# Nanobody mutations against a DinB family protein

The target was a DinB family protein from Bacteroidota: MKNYLDALETQRTLLLEKTEHLNTPQYNVIPPGYNNNIIWNMGHTLVVSESYLYRNTPFARPAHPFDTAVFKRGTRPDQALNDFGISLVRKSLHDTVPVFQKMLEESGHEINRLITEEDLRFVLFHESIHYRTISALMQYSQ

The starting nanobody, numbered sequentially along its chain: QVQLQESGGGLVQAGGSLRLSCAASGNTSSIYAMGWYRQAPGKEREFVAAISKTGFTDYADSVKGRFTISRDNAKNTVYLQMNSLKPEDTAVYYCASTSSSYWGQGTQVTVSS

All structures and binding effects here are model predictions, and experiments might show something different.

1. The first variant combined A96V and S99Y in the nanobody's CDR3. A96 had rested against the target's F84, while S99 only grazed its N82. The pair scored below the starting design. No reliable binding pose emerged, so neither larger side chain could be singled out as the cause.

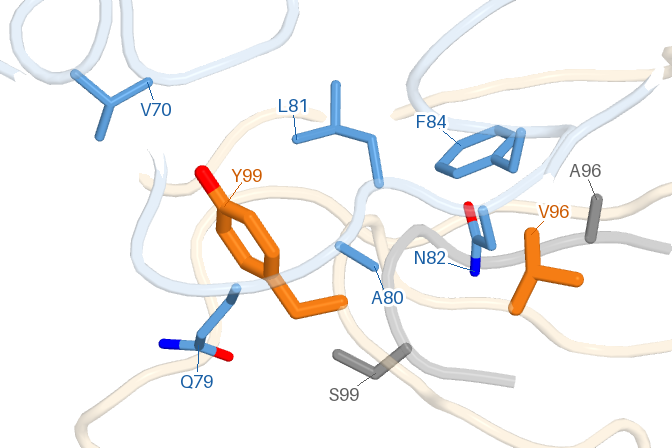
S99Y and A96V near the target's Q79 to N82 and F84, with old side chains in gray, new ones in orange and target residues in blue. In every panel, a dashed line is a polar contact in that particular model; the text follows the consensus of the predictions, so the two can differ.

2. Y32H and G35Y both altered CDR1. Y32 had lain along the target's P65–F66–D67 loop, and G35 had been just within reach of its F84. This variant was expected to be a weaker binder than the starting design. Its placement was uncertain, but a smaller ring at 32 might have covered less of the loop, and a tyrosine might not have fitted where glycine had been.

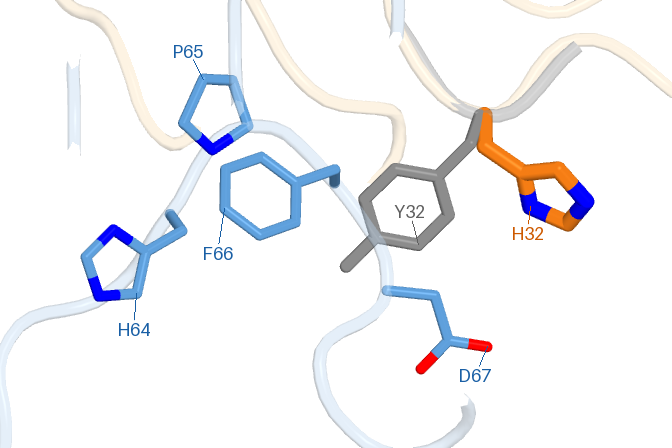
Y32H beside the target's H64 to D67, with the variant overlaid on the earlier design's pose.

3. A33P in CDR1 came with F56L in CDR2. A33 had touched the target's P65, and F56 had covered its A63, H64 and P65. The variant scored about level with the starting design, which remained the current lead. P33 reached the target's F66, F84 and L88 as well as P65, but L56 kept only A63, and the nanobody's Y32 came off the loop. The gains and losses in nonpolar packing may have cancelled.

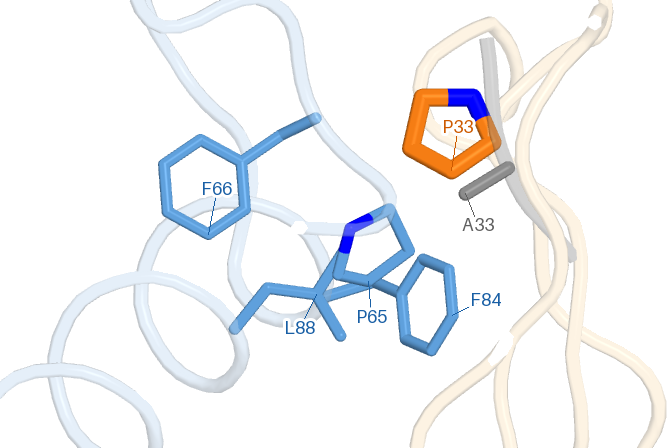
A33P among the target's P65, F66, F84 and L88.

4. Y32P replaced the CDR1 tyrosine lying on the target's P65 to D67, and Y59Q changed a CDR2 residue that brushed the target's K91. Together they were computed to be unfavorable relative to the current lead. The complex could not be modelled with confidence. Proline lacks both tyrosine's broad ring and a backbone NH, which could have mattered, though Y59Q may have contributed too.

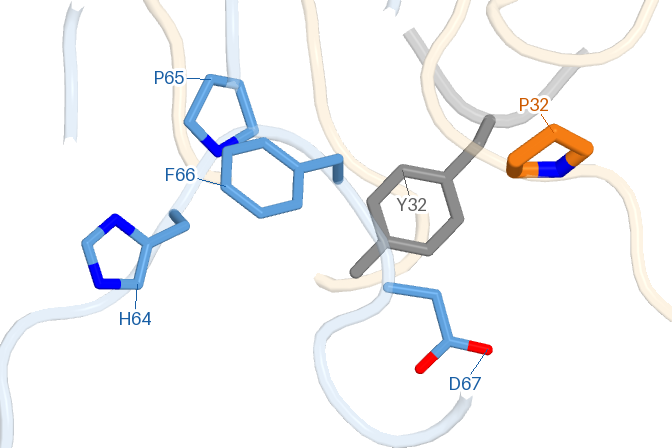
Y32P next to the target's H64, P65, F66 and D67.

5. T57A was paired with A96V. T57, in CDR2, had no consistent contact with the target, whereas A96 sat on the target's F84. The variant scored far above the current lead and replaced it. V96 still met F84, plausibly with more nonpolar surface, and A57 made no steady contact. CDR1 rearranged: S30 formed a backbone hydrogen bond with the target's Q79, and Y32 traded the target's P65 and F66 for V70 and a backbone-to-backbone bond with D67. A96V had also been in variant 1, so its effect apparently depended on the accompanying mutation.

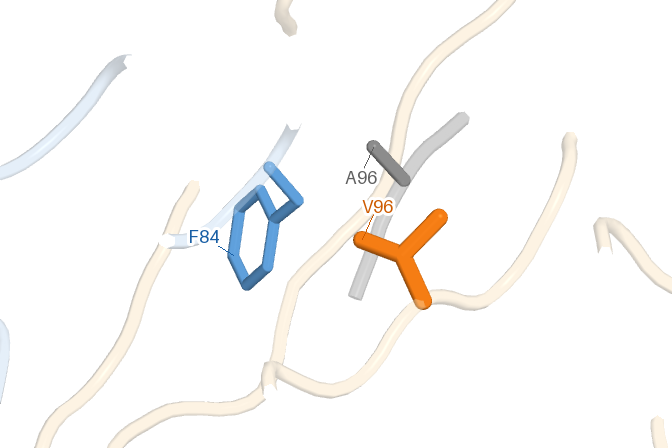
A96V against the target's F84.

6. A33T and D58N were made on this new background. A33 now packed against the target's F66 and F84, while D58, in CDR2, touched its P65 and formed a salt bridge with its K91. The result was expected to be a much weaker binder than the current lead. No dependable pose was found. Asparagine cannot supply the charge for that salt bridge, and threonine would bring a hydroxyl up to aromatic rings, so either could have been costly.

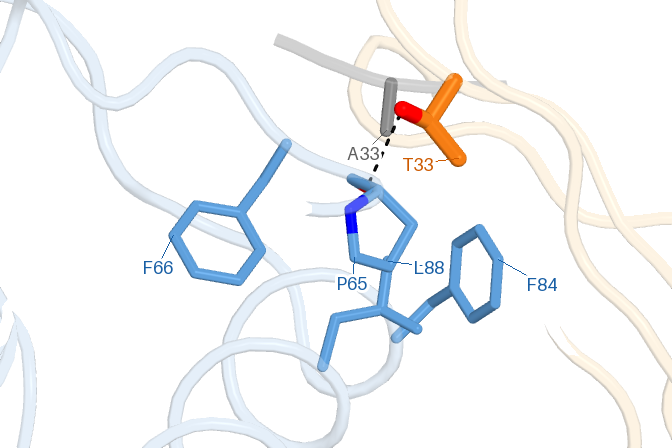
A33T with the target's P65, F66, F84 and L88.

7. Y32L, I51F and T98P spanned all three CDRs. Y32 had been hydrogen-bonded to the target's D67 backbone and D78, and packed on its V70 and L81. I51 had skimmed the target's P65, and T98 had leaned on its L81, F84 and G85. The combination scored far below the current lead. Without a trustworthy pose, the loss of the tyrosine hydroxyl and a proline constraining CDR3 were only possible explanations.

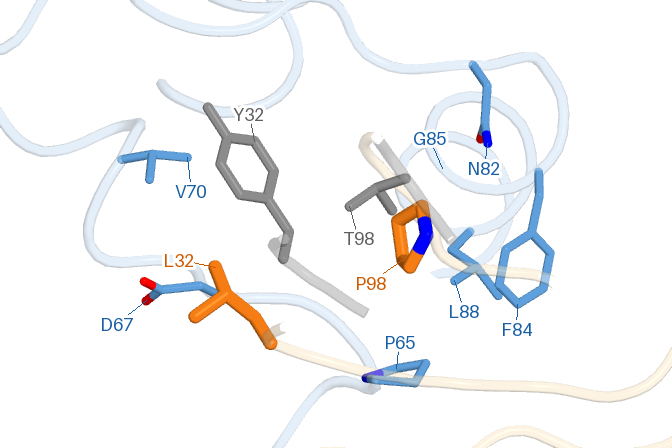
T98P and Y32L with target residues including P65, D67, V70, N82 and F84.

8. A33W and S97F put aromatic rings at two small positions. A33 had contacted the target's F66 and F84, and S97, in CDR3, had made a backbone hydrogen bond to its N82. The pair was computed to be strongly unfavorable against the current lead. The binding mode was left unresolved. Crowding seemed a reasonable guess, since both original residues were already close to the target.

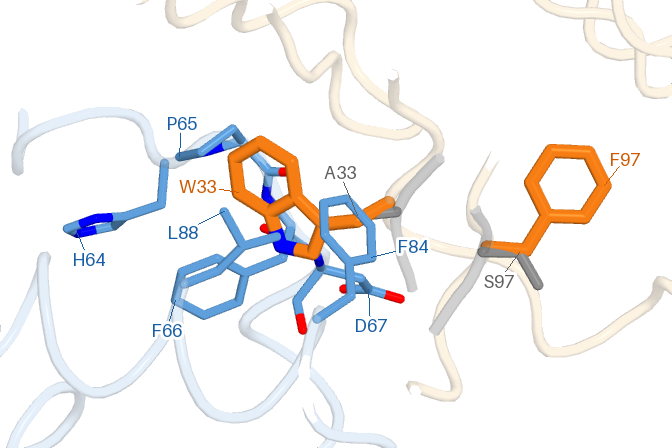
A33W and S97F near the target's H64 to D67, F84 and L88, superimposed on the earlier design's pose.

9. V96A restored the alanine facing the target's F84, while T98D changed the threonine packed on its L81, F84 and G85. This variant was expected to be a stronger binder and became the current lead, carrying T57A and T98D. A96 still touched F84, and D98 exchanged the threonine's packing for a backbone hydrogen bond to the target's N82. The nanobody's Y32 returned to the target's P65 and F66, and framework Y37 regained a hydrogen bond to its S87, while the CDR1 contacts gained in variant 5 were lost. Aspartate may have favored a CDR3 shape suited to N82, although it was not tested alone.

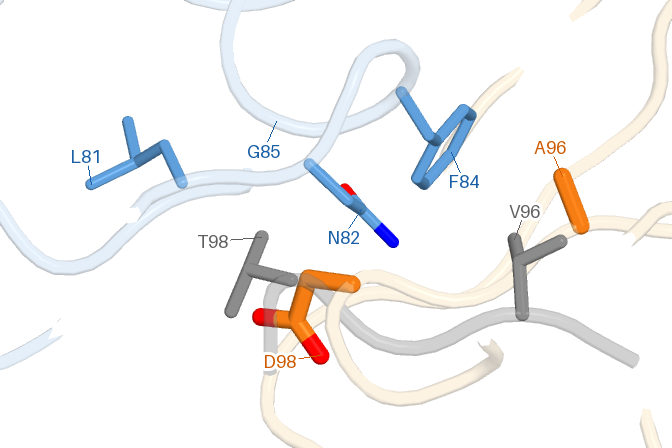
T98D and V96A beside the target's L81, N82, F84 and G85.

10. A33G, F56G and D98V were introduced together. A33 had only light contact with the target's P65, F84 and L88, F56 covered its A63 to P65, and D98 was bonded to its N82. The variant scored far below the current lead. Both glycines made only glancing contact, though V98 kept a backbone bond to N82 and packed on the target's F84 and G85. The nanobody's Y32 moved from the target's P65 and F66 toward D78 and Q79, and Y37 lost its bond to S87. The extra packing at 98 apparently could not offset the wider disturbance.

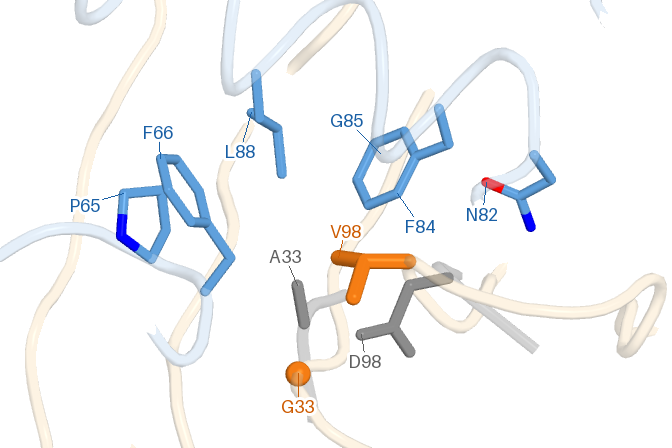
D98V and A33G with the target's P65, F66, N82, F84, G85 and L88.

11. Y32N was combined with S100H. Y32 had spread over the target's P65 to D67, and S100, in CDR3, had a backbone hydrogen bond to its N82. These mutations were computed to be unfavorable compared with the current lead. H100 preserved that bond, but N32 hardly reached the loop, and the nanobody's A50 lost contact with the target's L88. A short amide was probably a poor substitute for a ring against proline and phenylalanine.

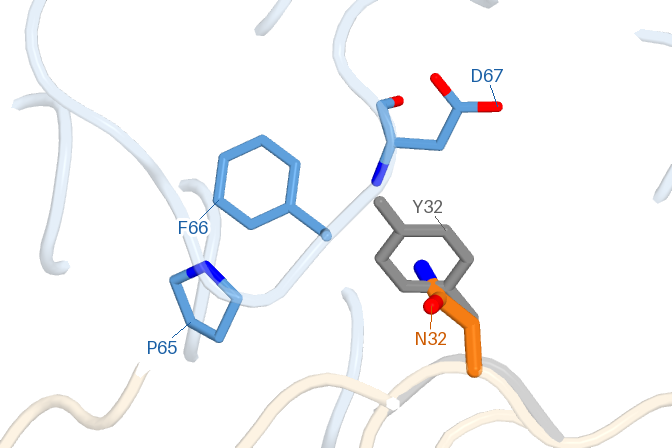
Y32N alongside the target's P65, F66 and D67.

12. The next mutations were A33G, D98N and S100E. A33 had lightly touched the target's P65, F84 and L88, and both D98 and S100 had backbone bonds to its N82. A much weaker binder than the current lead was expected. No convincing pose was available to explain it, though the variant shared with variant 10 both a glycine at 33 and the removal of D98.

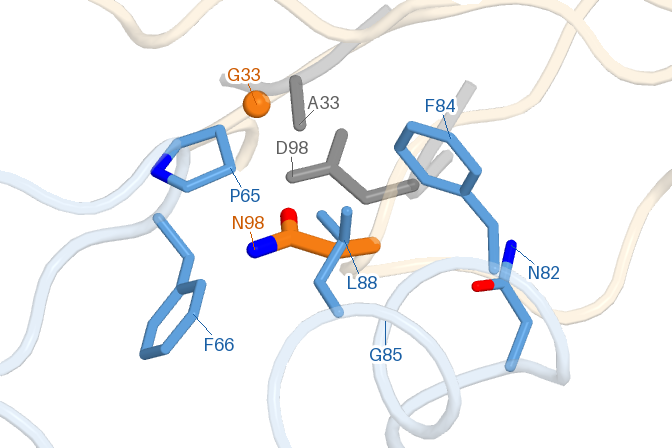
D98N and A33G near the target's P65, F66, N82 and F84.

13. S52R in CDR2 accompanied D98S and S99D in CDR3. S52 had sat against the target's P65, D98 had bonded to its N82, and S99 had just reached that same asparagine. This set scored well below the current lead, by a large margin. The nanobody could not be placed reliably. Arginine may have been too long for the space beside P65, and an aspartate at 99 may not have replaced the one at 98.

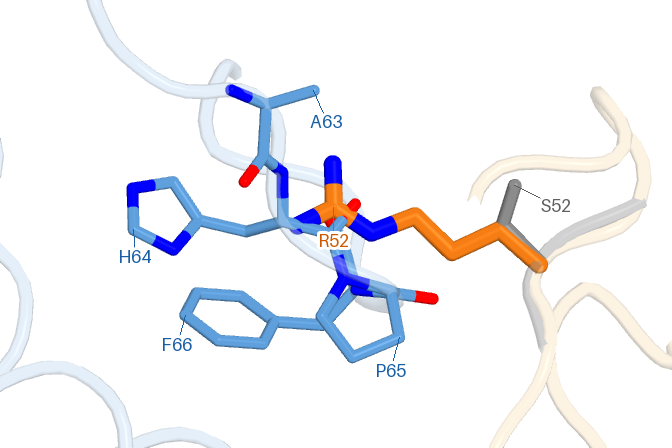
S52R by the target's A63 to F66, with the variant overlaid on the earlier design's pose.

14. K53R and F56G in CDR2 were joined by A96V. K53 had no persistent target contact, F56 lay over the target's A63 to P65, and A96 met its F84. The combination was computed to be favorable, and all three mutations passed into the current lead. V96 packed on F84, R53 made no steady contact, G56 only skimmed the loop, and the nanobody's Y32 lost the target's P65. The contacts did not readily explain the gain, though valine may have fitted F84 better. The ring at 56 was evidently dispensable here, suggesting that its removal alone did not account for variant 10.

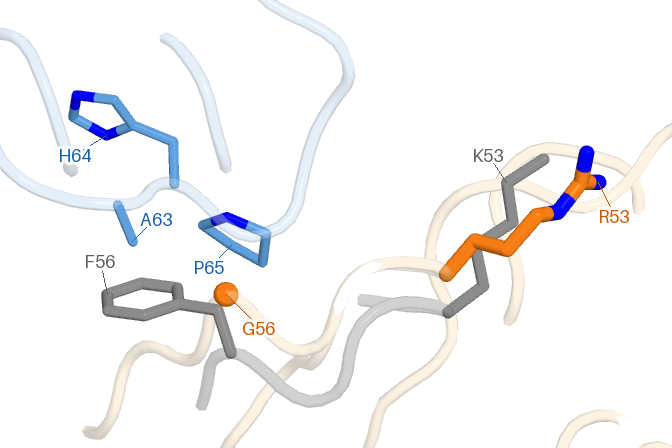
F56G and K53R near the target's A63, H64 and P65.

15. S99Y and S100L enlarged neighboring CDR3 serines. S99 had been at the edge of the target's N82, and S100 had bonded to it through the backbone. The variant was expected to be a far weaker binder than the current lead. Y99 did pack on the target's Q79, A80 and L81, and L100 kept the N82 bond. However, the nanobody's D98 changed how it bonded to N82, and its Y59 lost a backbone bond to the target's K91. The added bulk may have shifted the nanobody at a cost greater than the new packing repaid.

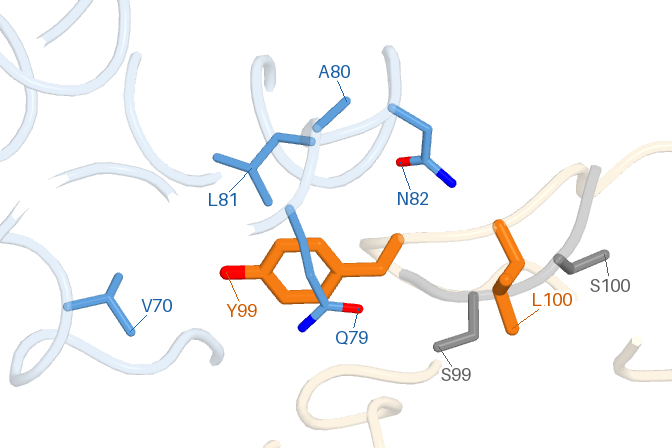
S99Y and S100L with the target's V70 and Q79 to N82.

16. V96A and D98T returned CDR3 to its starting sequence. V96 had packed on the target's F84, and D98 had bonded to its N82. The double reversion was computed to be strongly unfavorable relative to the current lead. A96 and T98 both touched F84, and T98 kept a backbone bond to N82, while the nanobody's Y32 lost the target's F66. Such modest contact changes hardly explained the drop, but it suggested that V96, D98 or both mattered on this background.

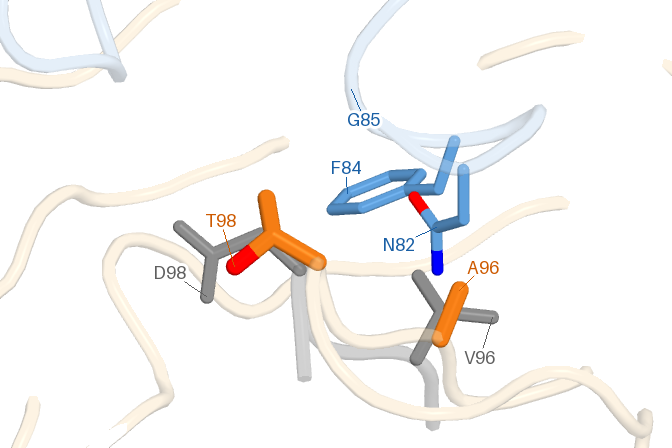
D98T and V96A beside the target's N82, F84 and G85.

17. G35L, Y59R and D98N each changed a different CDR. G35 had grazed the target's F84, while Y59 and D98 had backbone bonds to its K91 and N82, respectively. The variant scored far below the current lead. Its pose was too uncertain to interpret. Leucine might have crowded F84, arginine would have added positive charge near K91, and asparagine removed the charge at 98.

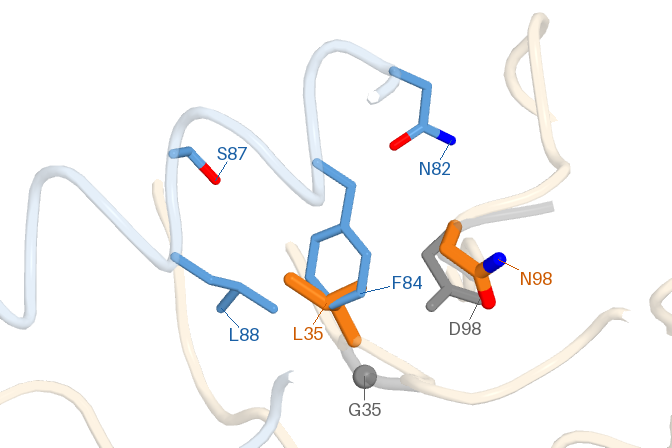
D98N and G35L near the target's N82, F84, S87 and L88, superimposed on the earlier design's pose.

18. S52F replaced the serine against the target's P65, and D98H the aspartate bonded to its N82. Compared with the current lead, this was expected to be a much weaker binder. No credible arrangement of the complex emerged. As in variant 13, a large residue at 52 came with the loss of D98, so the two effects could not be separated.

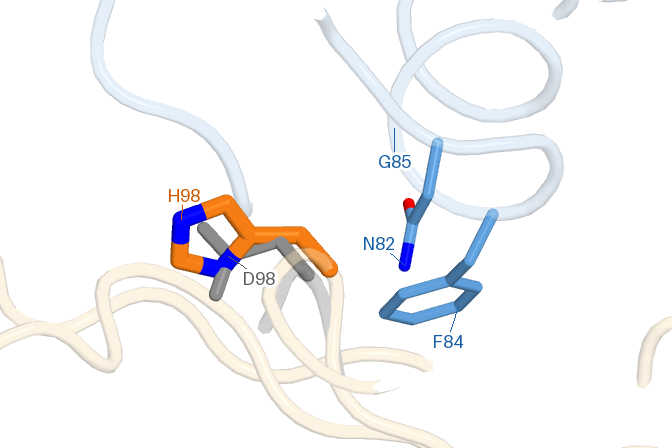
D98H by the target's N82, F84 and G85, with the variant overlaid on the earlier design's pose.

The best design overall was variant 14, carrying K53R, F56G, T57A, A96V and T98D. It scored far above the starting nanobody and had a confidently predicted interface.

Its sequence was: QVQLQESGGGLVQAGGSLRLSCAASGNTSSIYAMGWYRQAPGKEREFVAAISRTGGADYADSVKGRFTISRDNAKNTVYLQMNSLKPEDTAVYYCVSDSSSYWGQGTQVTVSS

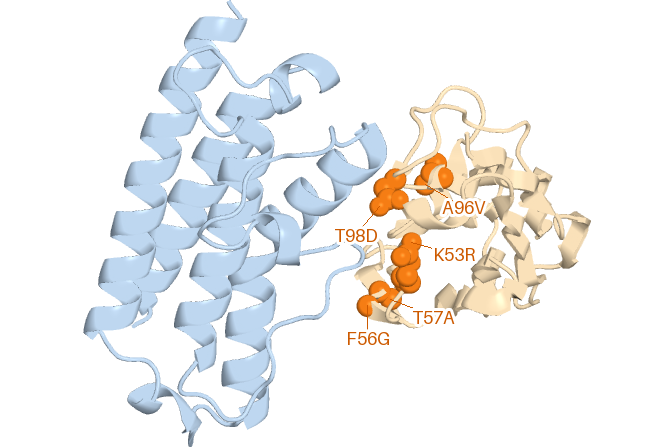
The final complex, with the target in pale blue, the nanobody in pale orange and side chains that differ from the start as orange spheres.

The predictions favored compact nonpolar packing around the target's helical F84 and L88. The nanobody's V96, A50 and framework Y37 met F84, with Y37 also hydrogen-bonding to the target's S87, while A50 and framework F47 covered L88. Valine at 96 appeared in two improvements, although alanine also served alongside D98. On the target's P65 to D67 loop, the preferred arrangement was a tyrosine at nanobody position 32 and a small serine at 52, with no need for a ring at 56.

The polar anchors were the target's K91 and N82. K91 paired with the nanobody's acidic D58, despite the target's nearby D95, and with the backbone of Y59. N82 took backbone hydrogen bonds from the nanobody's S97, D98 and S100, where the predictions favored small polar residues. Every variant that removed D98 scored far lower, possibly because aspartate supported the shape of CDR3.

The predictions argued against replacing the nanobody's Y32, neutralizing D58, or adding bulk at 35, 52, 97, 99 and 100. At 33, alanine or proline was tolerated, whereas variants with glycine, threonine or tryptophan fared much worse. Because every mutation came with others, these preferences remain inferences from combinations.